The target is microsomal glutathione S-transferase 1 from Neoptera.

Target sequence: MMAQAVHSSVVLSLDNEVLRSLLVNSSVLVLKMLFMSNLTGLKRLKYKAFNNEEDAKPRHVKPQVNENVERVRRAHLNDVENIPLFFVIGSIYTLTNPTVYFAKSLFLAYTLARVGHTIVYAFAPIPQPARLLCWMVGYGITGYMAVVSLLNFI

Starting minibinder sequence: LIEEIIEVVKEIFEVQGSSPEKIAKVVEKAGKLVKKIIKADDDDDDDEEVEAIVELFKAALLATLSA

Structure prediction before any mutation:
Amino acid sequence: MMAQAVHSSVVLSLDNEVLRSLLVNSSVLVLKMLFMSNLTGLKRLKYKAFNNEEDAKPRHVKPQVNENVERVRRAHLNDVENIPLFFVIGSIYTLTNPTVYFAKSLFLAYTLARVGHTIVYAFAPIPQPARLLCWMVGYGITGYMAVVSLLNFI
Amino acid sequence: LIEEIIEVVKEIFEVQGSSPEKIAKVVEKAGKLVKKIIKADDDDDDDEEVEAIVELFKAALLATLSA
Repeated sequence: MMAQAVHSSVVLSLDNEVLRSLLVNSSVLVLKMLFMSNLTGLKRLKYKAFNNEEDAKPRHVKPQVNENVERVRRAHLNDVENIPLFFVIGSIYTLTNPTVYFAKSLFLAYTLARVGHTIVYAFAPIPQPARLLCWMVGYGITGYMAVVSLLNFI
Repeated sequence: LIEEIIEVVKEIFEVQGSSPEKIAKVVEKAGKLVKKIIKADDDDDDDEEVEAIVELFKAALLATLSA
């Protein structure tokens, strides 16, 4: 009774604290993803490691692949593979009307896990299992929200 | 270091809904930890780059905790 009434009365506005938290966390994650492209460019300049001749030649270097640049590229690709899933399912999960504190904590944990993944993978390549744990936390949160959303709407 | 990371993560979750002053203190503590982590791996790099990354991290954390 209450769950159905709440679903029909859920307002997609800034007064919805869960939605507002999702929007802030999502905006932070978008900016982080945009930063990954800039970071890749900065690392290429720093290590003079351009993958193709048209970029390397004007800078008087030969094309080469540098592991520090490739770590950033792999971290960025991992973002592209995982973070959009959070945007989609986080929006759907908000419609299940979860408790505010728990939902905010999930979004915060996801954001911290993705930022931690970048730090561990691109800046401070700490030996396993740190990188795996960061990924697992984000993956688990996304999966949890997907399962809860599925069960609430079937 | 792992104990330090766990402590800071706990403080981040505990500070949710607290005053702006308490949030700011936790954000600064978290920023110092991130700087320590990055510097521990490679300290012959550009200090300006590290400071920029730490400030971006602190701004992002402040935004998420202030929502």

All structures and changes in binding described here are computed predictions, not measurements.

## Trial 1: D45E/A60E

In the binder, loop residue Asp45 forms a salt bridge with target Lys46, and Ala60 in helix 3 rests against target Val28. With D45E/A60E in place, the binder appears in the prediction to underperform the starting design, which remains the current lead. Glu45 pairs with target Lys43 instead, while Glu60 still meets Val28. A carboxylate against that hydrophobic side chain is a plausible cost, though the two mutations cannot be separated.

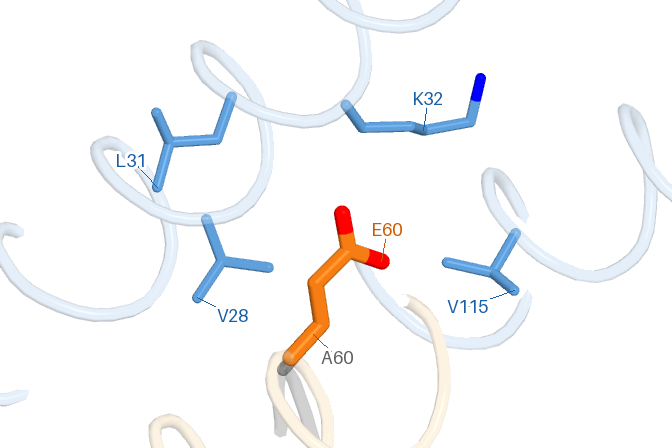
A60E near target Val28, Leu31, Lys32 and Val115, with the old side chain gray, the new one orange and target residues blue. These views use one predicted model apiece and draw its polar contacts as dashes; only those that persist from model to model count as bonds in the text.

## Trial 2: E49Q

Binder Glu49, in helix 3, forms salt bridges with target Lys43 and Lys46. The E49Q mutant is predicted to bind about as well as the current lead and is not kept. Gln49 makes no lasting contact with the target, so these ion pairs seem to add little, perhaps because water competes for them.

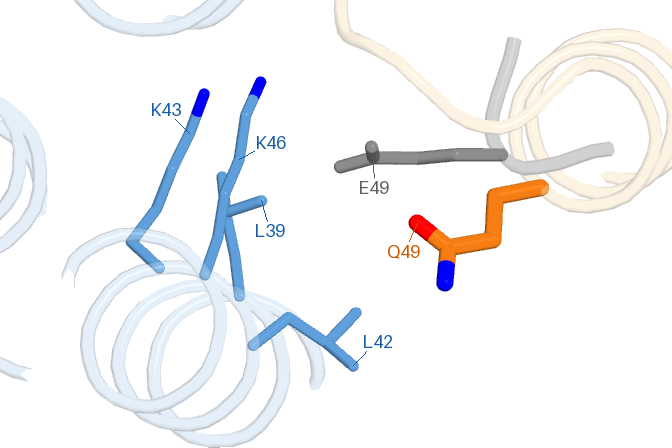
E49Q near target Leu39, Leu42, Lys43 and Lys46.

## Trial 3: Q16V

Binder Gln16, in the loop after helix 1, lies against target Tyr101 and Leu108 and hydrogen-bonds to Ser105. The binder bearing Q16V is predicted to engage the target far less tightly than the current lead does, and is dropped. It cannot be placed reliably on the target. Valine has neither glutamine's reach nor its amide, which suggests that length, hydrogen bonding or both matter here.

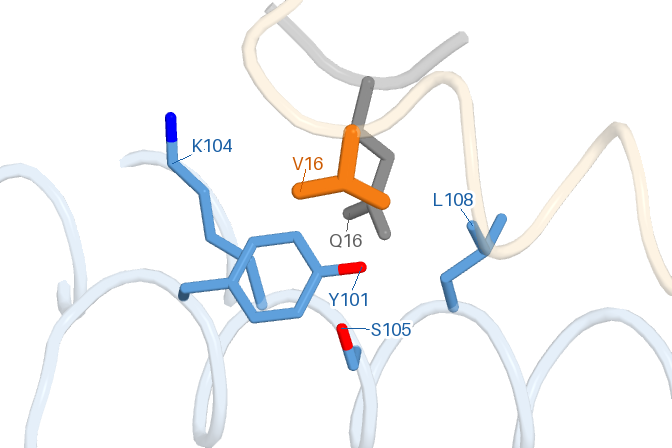
Q16V overlaid on the earlier design's pose, near target Tyr101, Lys104, Ser105 and Leu108.

## Trial 4: T64V

Binder Thr64, late in helix 3, sits against target Asn25 and Val28. With T64V in place, the binder is predicted to outbind the current lead, and it becomes the new lead. Val64 keeps those contacts and also reaches target Leu108. Exchanging a hydroxyl for a methyl preserves the shape and probably suits this largely hydrophobic site better.

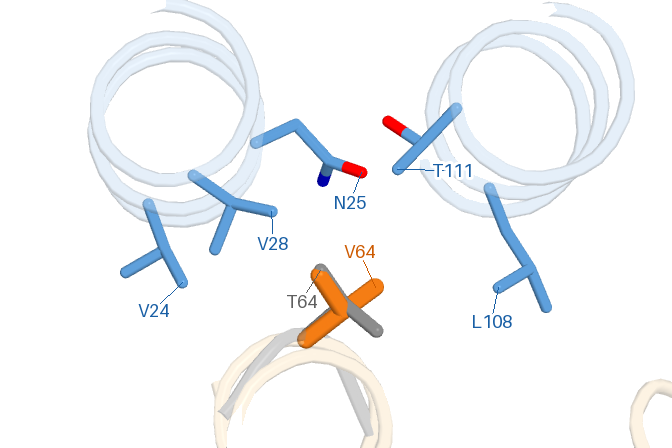
T64V near target Val24, Asn25, Val28, Leu108 and Thr111.

## Trial 5: I12F

Binder Ile12, in helix 1, contacts target Leu108 and Leu112. The I12F mutant is expected to bind far less avidly than the current lead and is discarded. Phe12 retains Leu112 but loses Leu108. The flat ring probably fits these leucines less well than a branched aliphatic side chain.

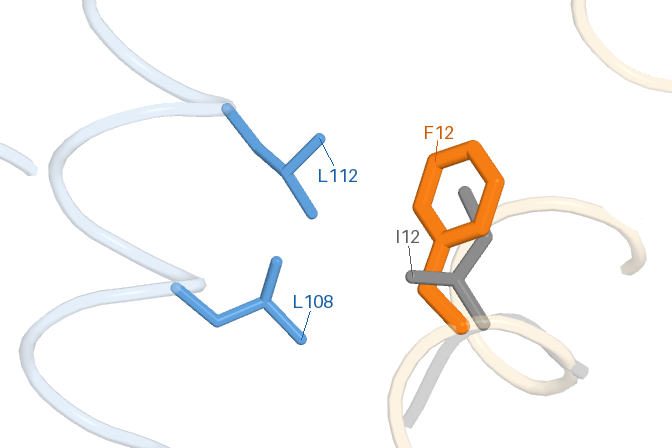
I12F beside target Leu108 and Leu112.

## Trial 6: L56V/A63R/V64I

These mutations all lie in binder helix 3. Leu56 contacts target Phe35, Ala63 only grazes target Val24 and Val28, and Val64 meets target Asn25, Val28 and Leu108. The binder bearing L56V/A63R/V64I engages the target far less tightly than the current lead in the prediction, and is dropped. No dependable complex emerges. A shorter residue at 56, a bulky charge at 63 or crowding at 64 could each be responsible.

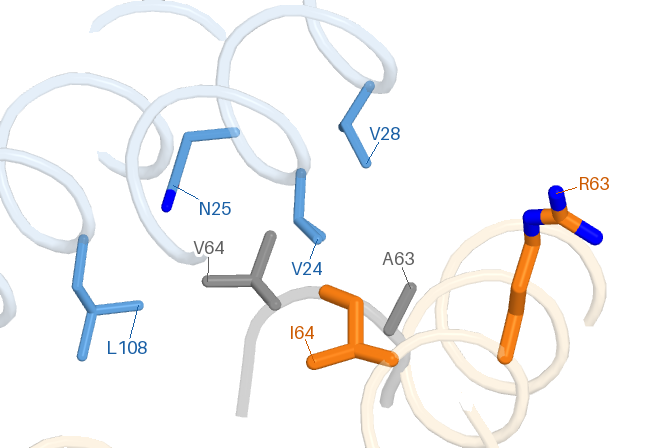
V64I and A63R overlaid on the earlier design's pose, near target Val24, Asn25, Val28 and Leu108.

## Trial 7: D41E/L61K

Binder Asp41, at the end of helix 2, brushes target Phe123, Ala124 and Pro125. Leu61, in binder helix 3, lightly touches target Leu108 and Leu112. With D41E/L61K in place, the binder is predicted to fall far short of the current lead and is not kept. Its position on the target becomes uncertain. A lysine beside the target's leucines is the likelier cause, but Glu41 may contribute.

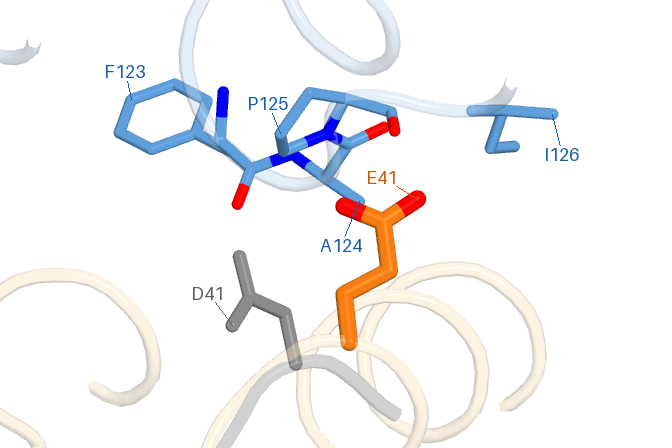
D41E overlaid on the earlier design's pose, near target Phe123, Ala124, Pro125 and Ile126.

## Trial 8: E49Q/L65V

In the current lead, Glu49 pairs with target Lys43, and Leu65, near the end of helix 3, contacts target Leu108. The E49Q/L65V mutant is expected to bind much as the current lead does, so the lead stays. Gln49 again loses the salt bridge, Val65 still reaches Leu108, and binder Asp41 gains contact with target Pro125. Position 65 seems to tolerate a smaller hydrophobic residue.

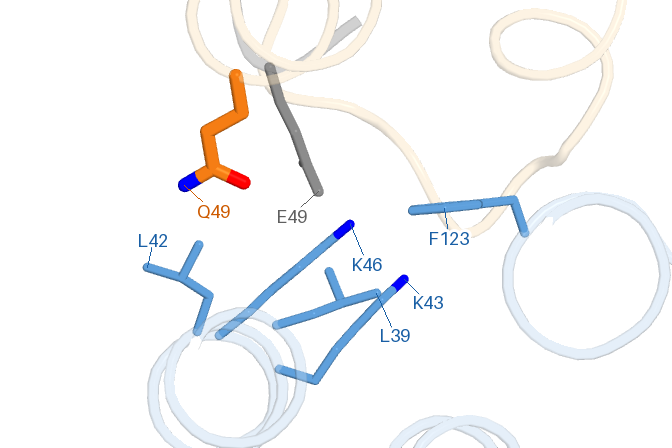
E49Q near target Leu39, Leu42, Lys43, Lys46 and Phe123.

## Trial 9: A63K

Binder Ala63, in helix 3, makes only glancing contact with target Val24 and Val28. The binder bearing A63K is predicted to engage the target far less tightly than the current lead does, and is dropped. The model finds no reliable binding arrangement. A long, charged side chain probably cannot be accommodated beside these valines, so A63R might alone explain trial 6.

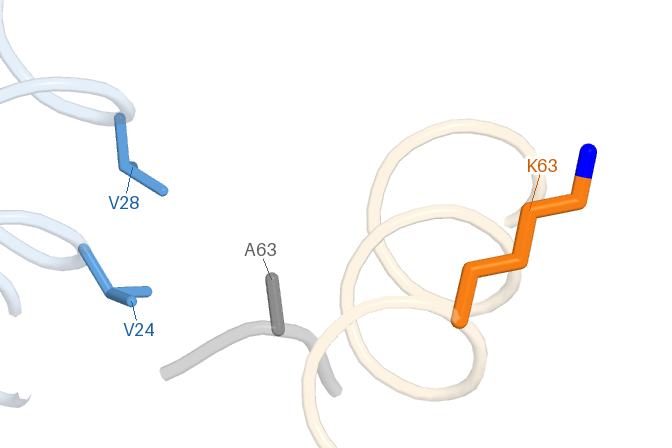
A63K overlaid on the earlier design's pose, beside target Val24 and Val28.

## Trial 10: D41H/D45Y

Binder Asp41 skims target Phe123, Ala124 and Pro125, while loop residue Asp45 has no persistent target contact in the current lead. With D41H/D45Y in place, the binder is predicted to outbind the current lead and replaces it.

His41 settles against target Ala124 and Ile126. Tyr45 lies against target Lys43 and Phe123 and hydrogen-bonds to Lys43 and the backbone of Ala122. Binder Asp44 gains salt bridges with target Lys43 and Lys46, while binder Ala60 loosens from target Val28. Rings with polar groups plausibly suit this mixed surface better than aspartates, though neither mutation can be credited alone.

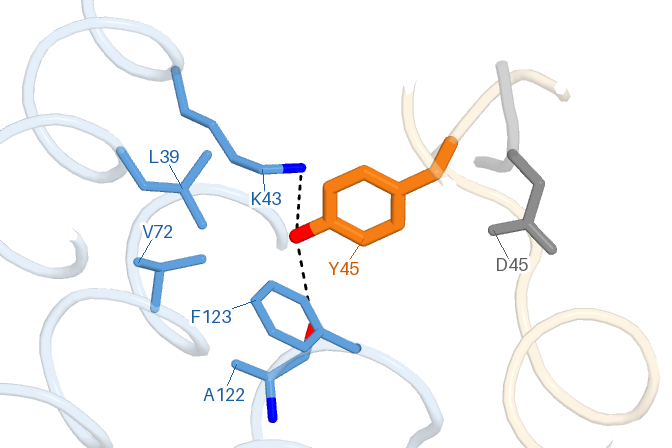
D45Y near target Leu39, Lys43, Val72, Ala122 and Phe123.

## Trial 11: F13L/A60V

Binder Phe13, in helix 1, spans target Ser105, Leu108, Ala109 and Leu112, while binder Ala60 now only grazes target Val28. The F13L/A60V mutant is expected to bind far less avidly than the current lead and is discarded.

Of the ring's contacts, Leu13 keeps only Leu108, adding a backbone hydrogen bond to target Tyr101. Val60 presses on Val28, but binder Gln16 loses Tyr101 and binder Val64 loses target Asn25. The lost aromatic surface, added bulk at 60 or both may unsettle the fit.

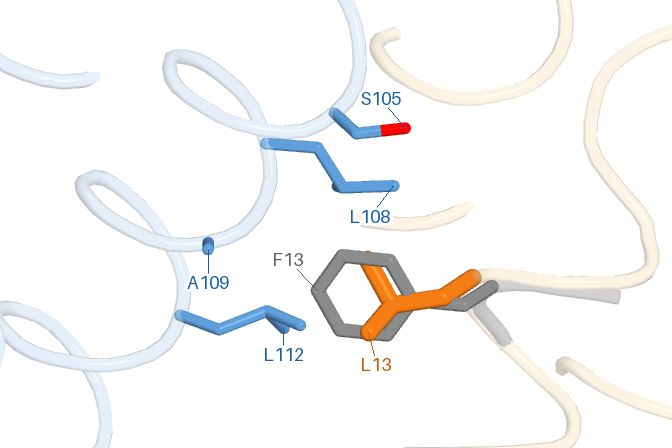
F13L near target Ser105, Leu108, Ala109 and Leu112.

## Trial 12: I12F

This mutation returns on a lead that now carries His41 and Tyr45, with Ile12 still against target Leu108 and Leu112. The binder bearing I12F is predicted to engage the target less tightly than the current lead does, and is not kept.

Phe12 again loses Leu108, and binder Gln16 loses target Tyr101. New contacts, from binder Phe57 to target Ile119 and from the backbone of binder Ala67 to target Lys104, apparently do not compensate. The penalty is milder than before, but isoleucine is favored in both backgrounds.

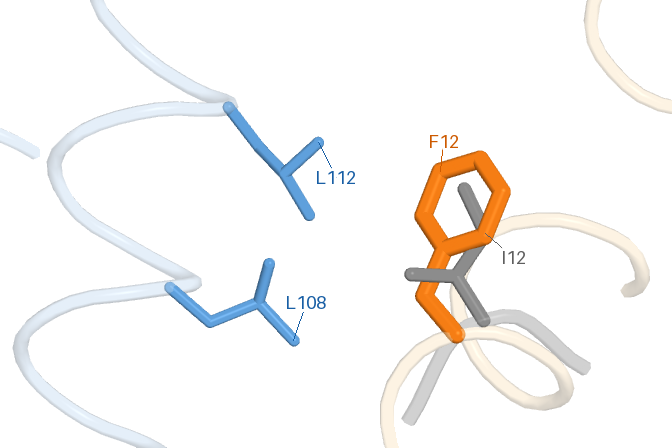
I12F beside target Leu108 and Leu112.

## Trial 13: D44E/I53L/L61Y

Binder loop residue Asp44 forms salt bridges with target Lys43 and Lys46, hydrogen-bonds to Tyr47, and rests against Tyr47 and Asn68. In binder helix 3, Ile53 contacts target Phe123, and Leu61 brushes target Leu108 and Leu112. With D44E/I53L/L61Y in place, the binder is predicted to underperform the current lead and is dropped.

Leu53 adds target Phe35, Tyr61 meets target Leu112 and Val115, and binder Phe57 gains target Ile119 and Phe123. However, Glu44 loses the Lys46 salt bridge, and binder Tyr45 loses its hydrogen bond to target Ala122. Disturbed loop geometry may outweigh the extra packing, though no single cause is isolated.

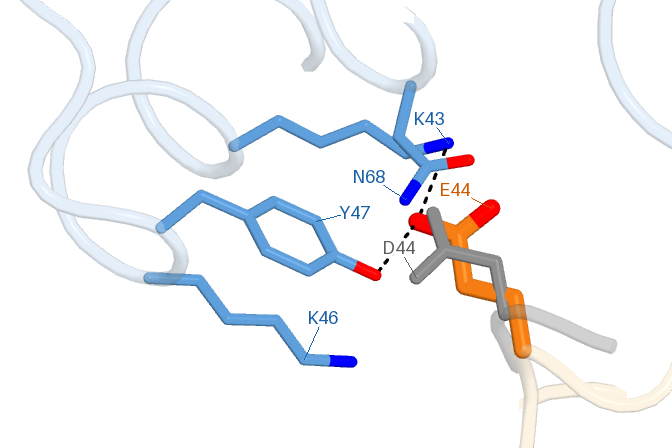
D44E near target Lys43, Lys46, Tyr47 and Asn68.

## Trial 14: I2P/D42S/A60G

Binder Ile2, at the start of helix 1, has no stable target contact. Binder loop residue Asp42 grazes target Phe123, and binder Ala60 grazes target Val28. The I2P/D42S/A60G mutant is expected to bind more avidly than the current lead, and all three mutations are carried forward.

Ser42 hydrogen-bonds to the backbone of Phe123, Pro2 stays clear of the target, and Gly60 still only skims Val28. The new hydrogen bond is the most visible explanation, but the other mutations could contribute by altering the binder's helices.

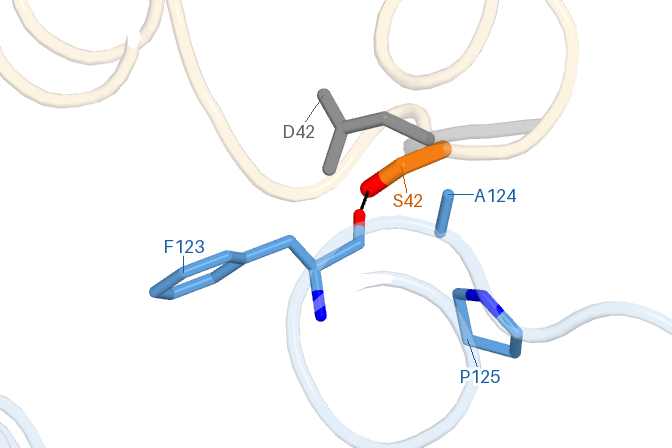
D42S near target Phe123, Ala124 and Pro125.

## Trial 15: I38L/L61K

Binder Ile38, in helix 2, rests on target Phe123, and binder Leu61 lightly touches target Leu108 and Leu112. The binder bearing I38L/L61K is predicted to engage the target far less tightly than the current lead does, and is discarded. As in trial 7, no trustworthy complex results. That repetition points to Lys61 bringing charge into a hydrophobic region, although it is never tested alone.

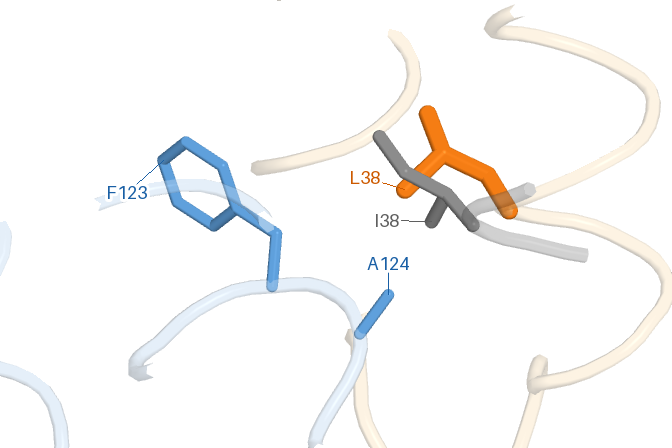
I38L overlaid on the earlier design's pose, near target Phe123 and Ala124.

## Trial 16: I38Y/D44W

Binder Ile38 contacts target Phe123, while binder Asp44 holds its network with target Lys43, Lys46, Tyr47 and Asn68. With I38Y/D44W in place, the binder is predicted to fall far below the current lead and is dropped.

Tyr38 only brushes target Phe123 and Ala124. Trp44 gives up the salt bridges and hydrogen bonds, lying instead against target Glu67, Asn68, Arg71 and Pro125. Binder Tyr45 loses its hydrogen bond to Lys43, which now pairs with binder Glu49. Both the dismantled polar network and the weaker packing at 38 are plausible causes.

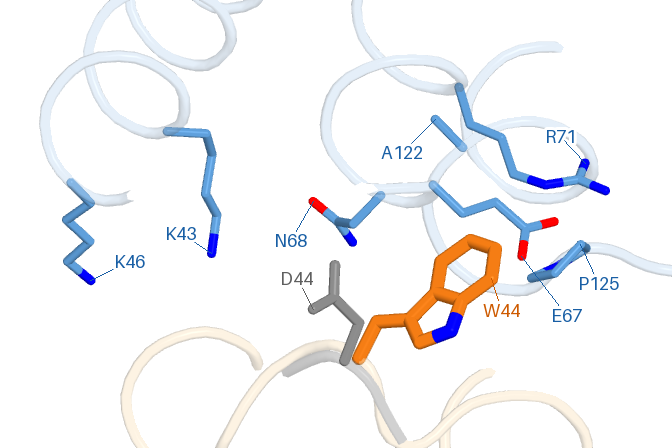
D44W near target Lys43, Lys46, Glu67, Asn68, Arg71, Ala122 and Pro125.

## The final design

The best design overall comes from trial 14 and carries I2P/D41H/D42S/D45Y/A60G/T64V. It is predicted to bind far better than the starting design, with a confidently modelled interface.

Final sequence: LPEEIIEVVKEIFEVQGSSPEKIAKVVEKAGKLVKKIIKAHSDDYDDEEVEAIVELFKAGLLAVLSA

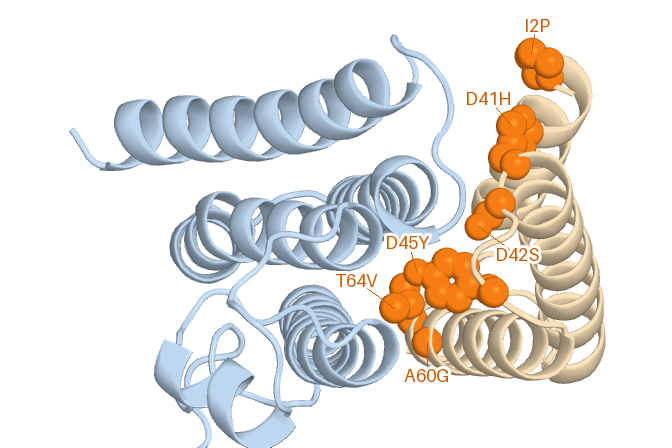
The final complex, with the target pale blue, the binder pale orange and side chains that differ from the start as orange spheres.

## What this target wants

The predictions favor well-fitted hydrophobic side chains along the target's helices. Around target Leu108 and Leu112, that means Ile rather than Phe at binder position 12, probably an aromatic ring at 13, Val rather than Thr at 64, and Leu or Val at 65. Binder Gln16 supplies a long polar side chain for target Ser105. Binder Val34, Ile38, Ile53, Leu56 and Phe57 cover target Ile119, Phe123, Phe35 and Val115, though their individual contributions are untested.

Around binder positions 41 to 45, the predictions favor mixed chemistry, on evidence from combined mutations. His41 lies on target Ala124 and Ile126, Ser42 and Tyr45 hydrogen-bond to the target backbone, and the short, acidic Asp44 bridges target Lys43 and Lys46. The charge at binder position 49 appears dispensable.

The predictions disfavor a long, charged residue at binder position 63 and, less certainly, lysine at 61, anything larger than alanine at 60, or a bulkier replacement for Asp44. Positions that scarcely touch the target are not necessarily free to change, especially beside its hydrophobic surface.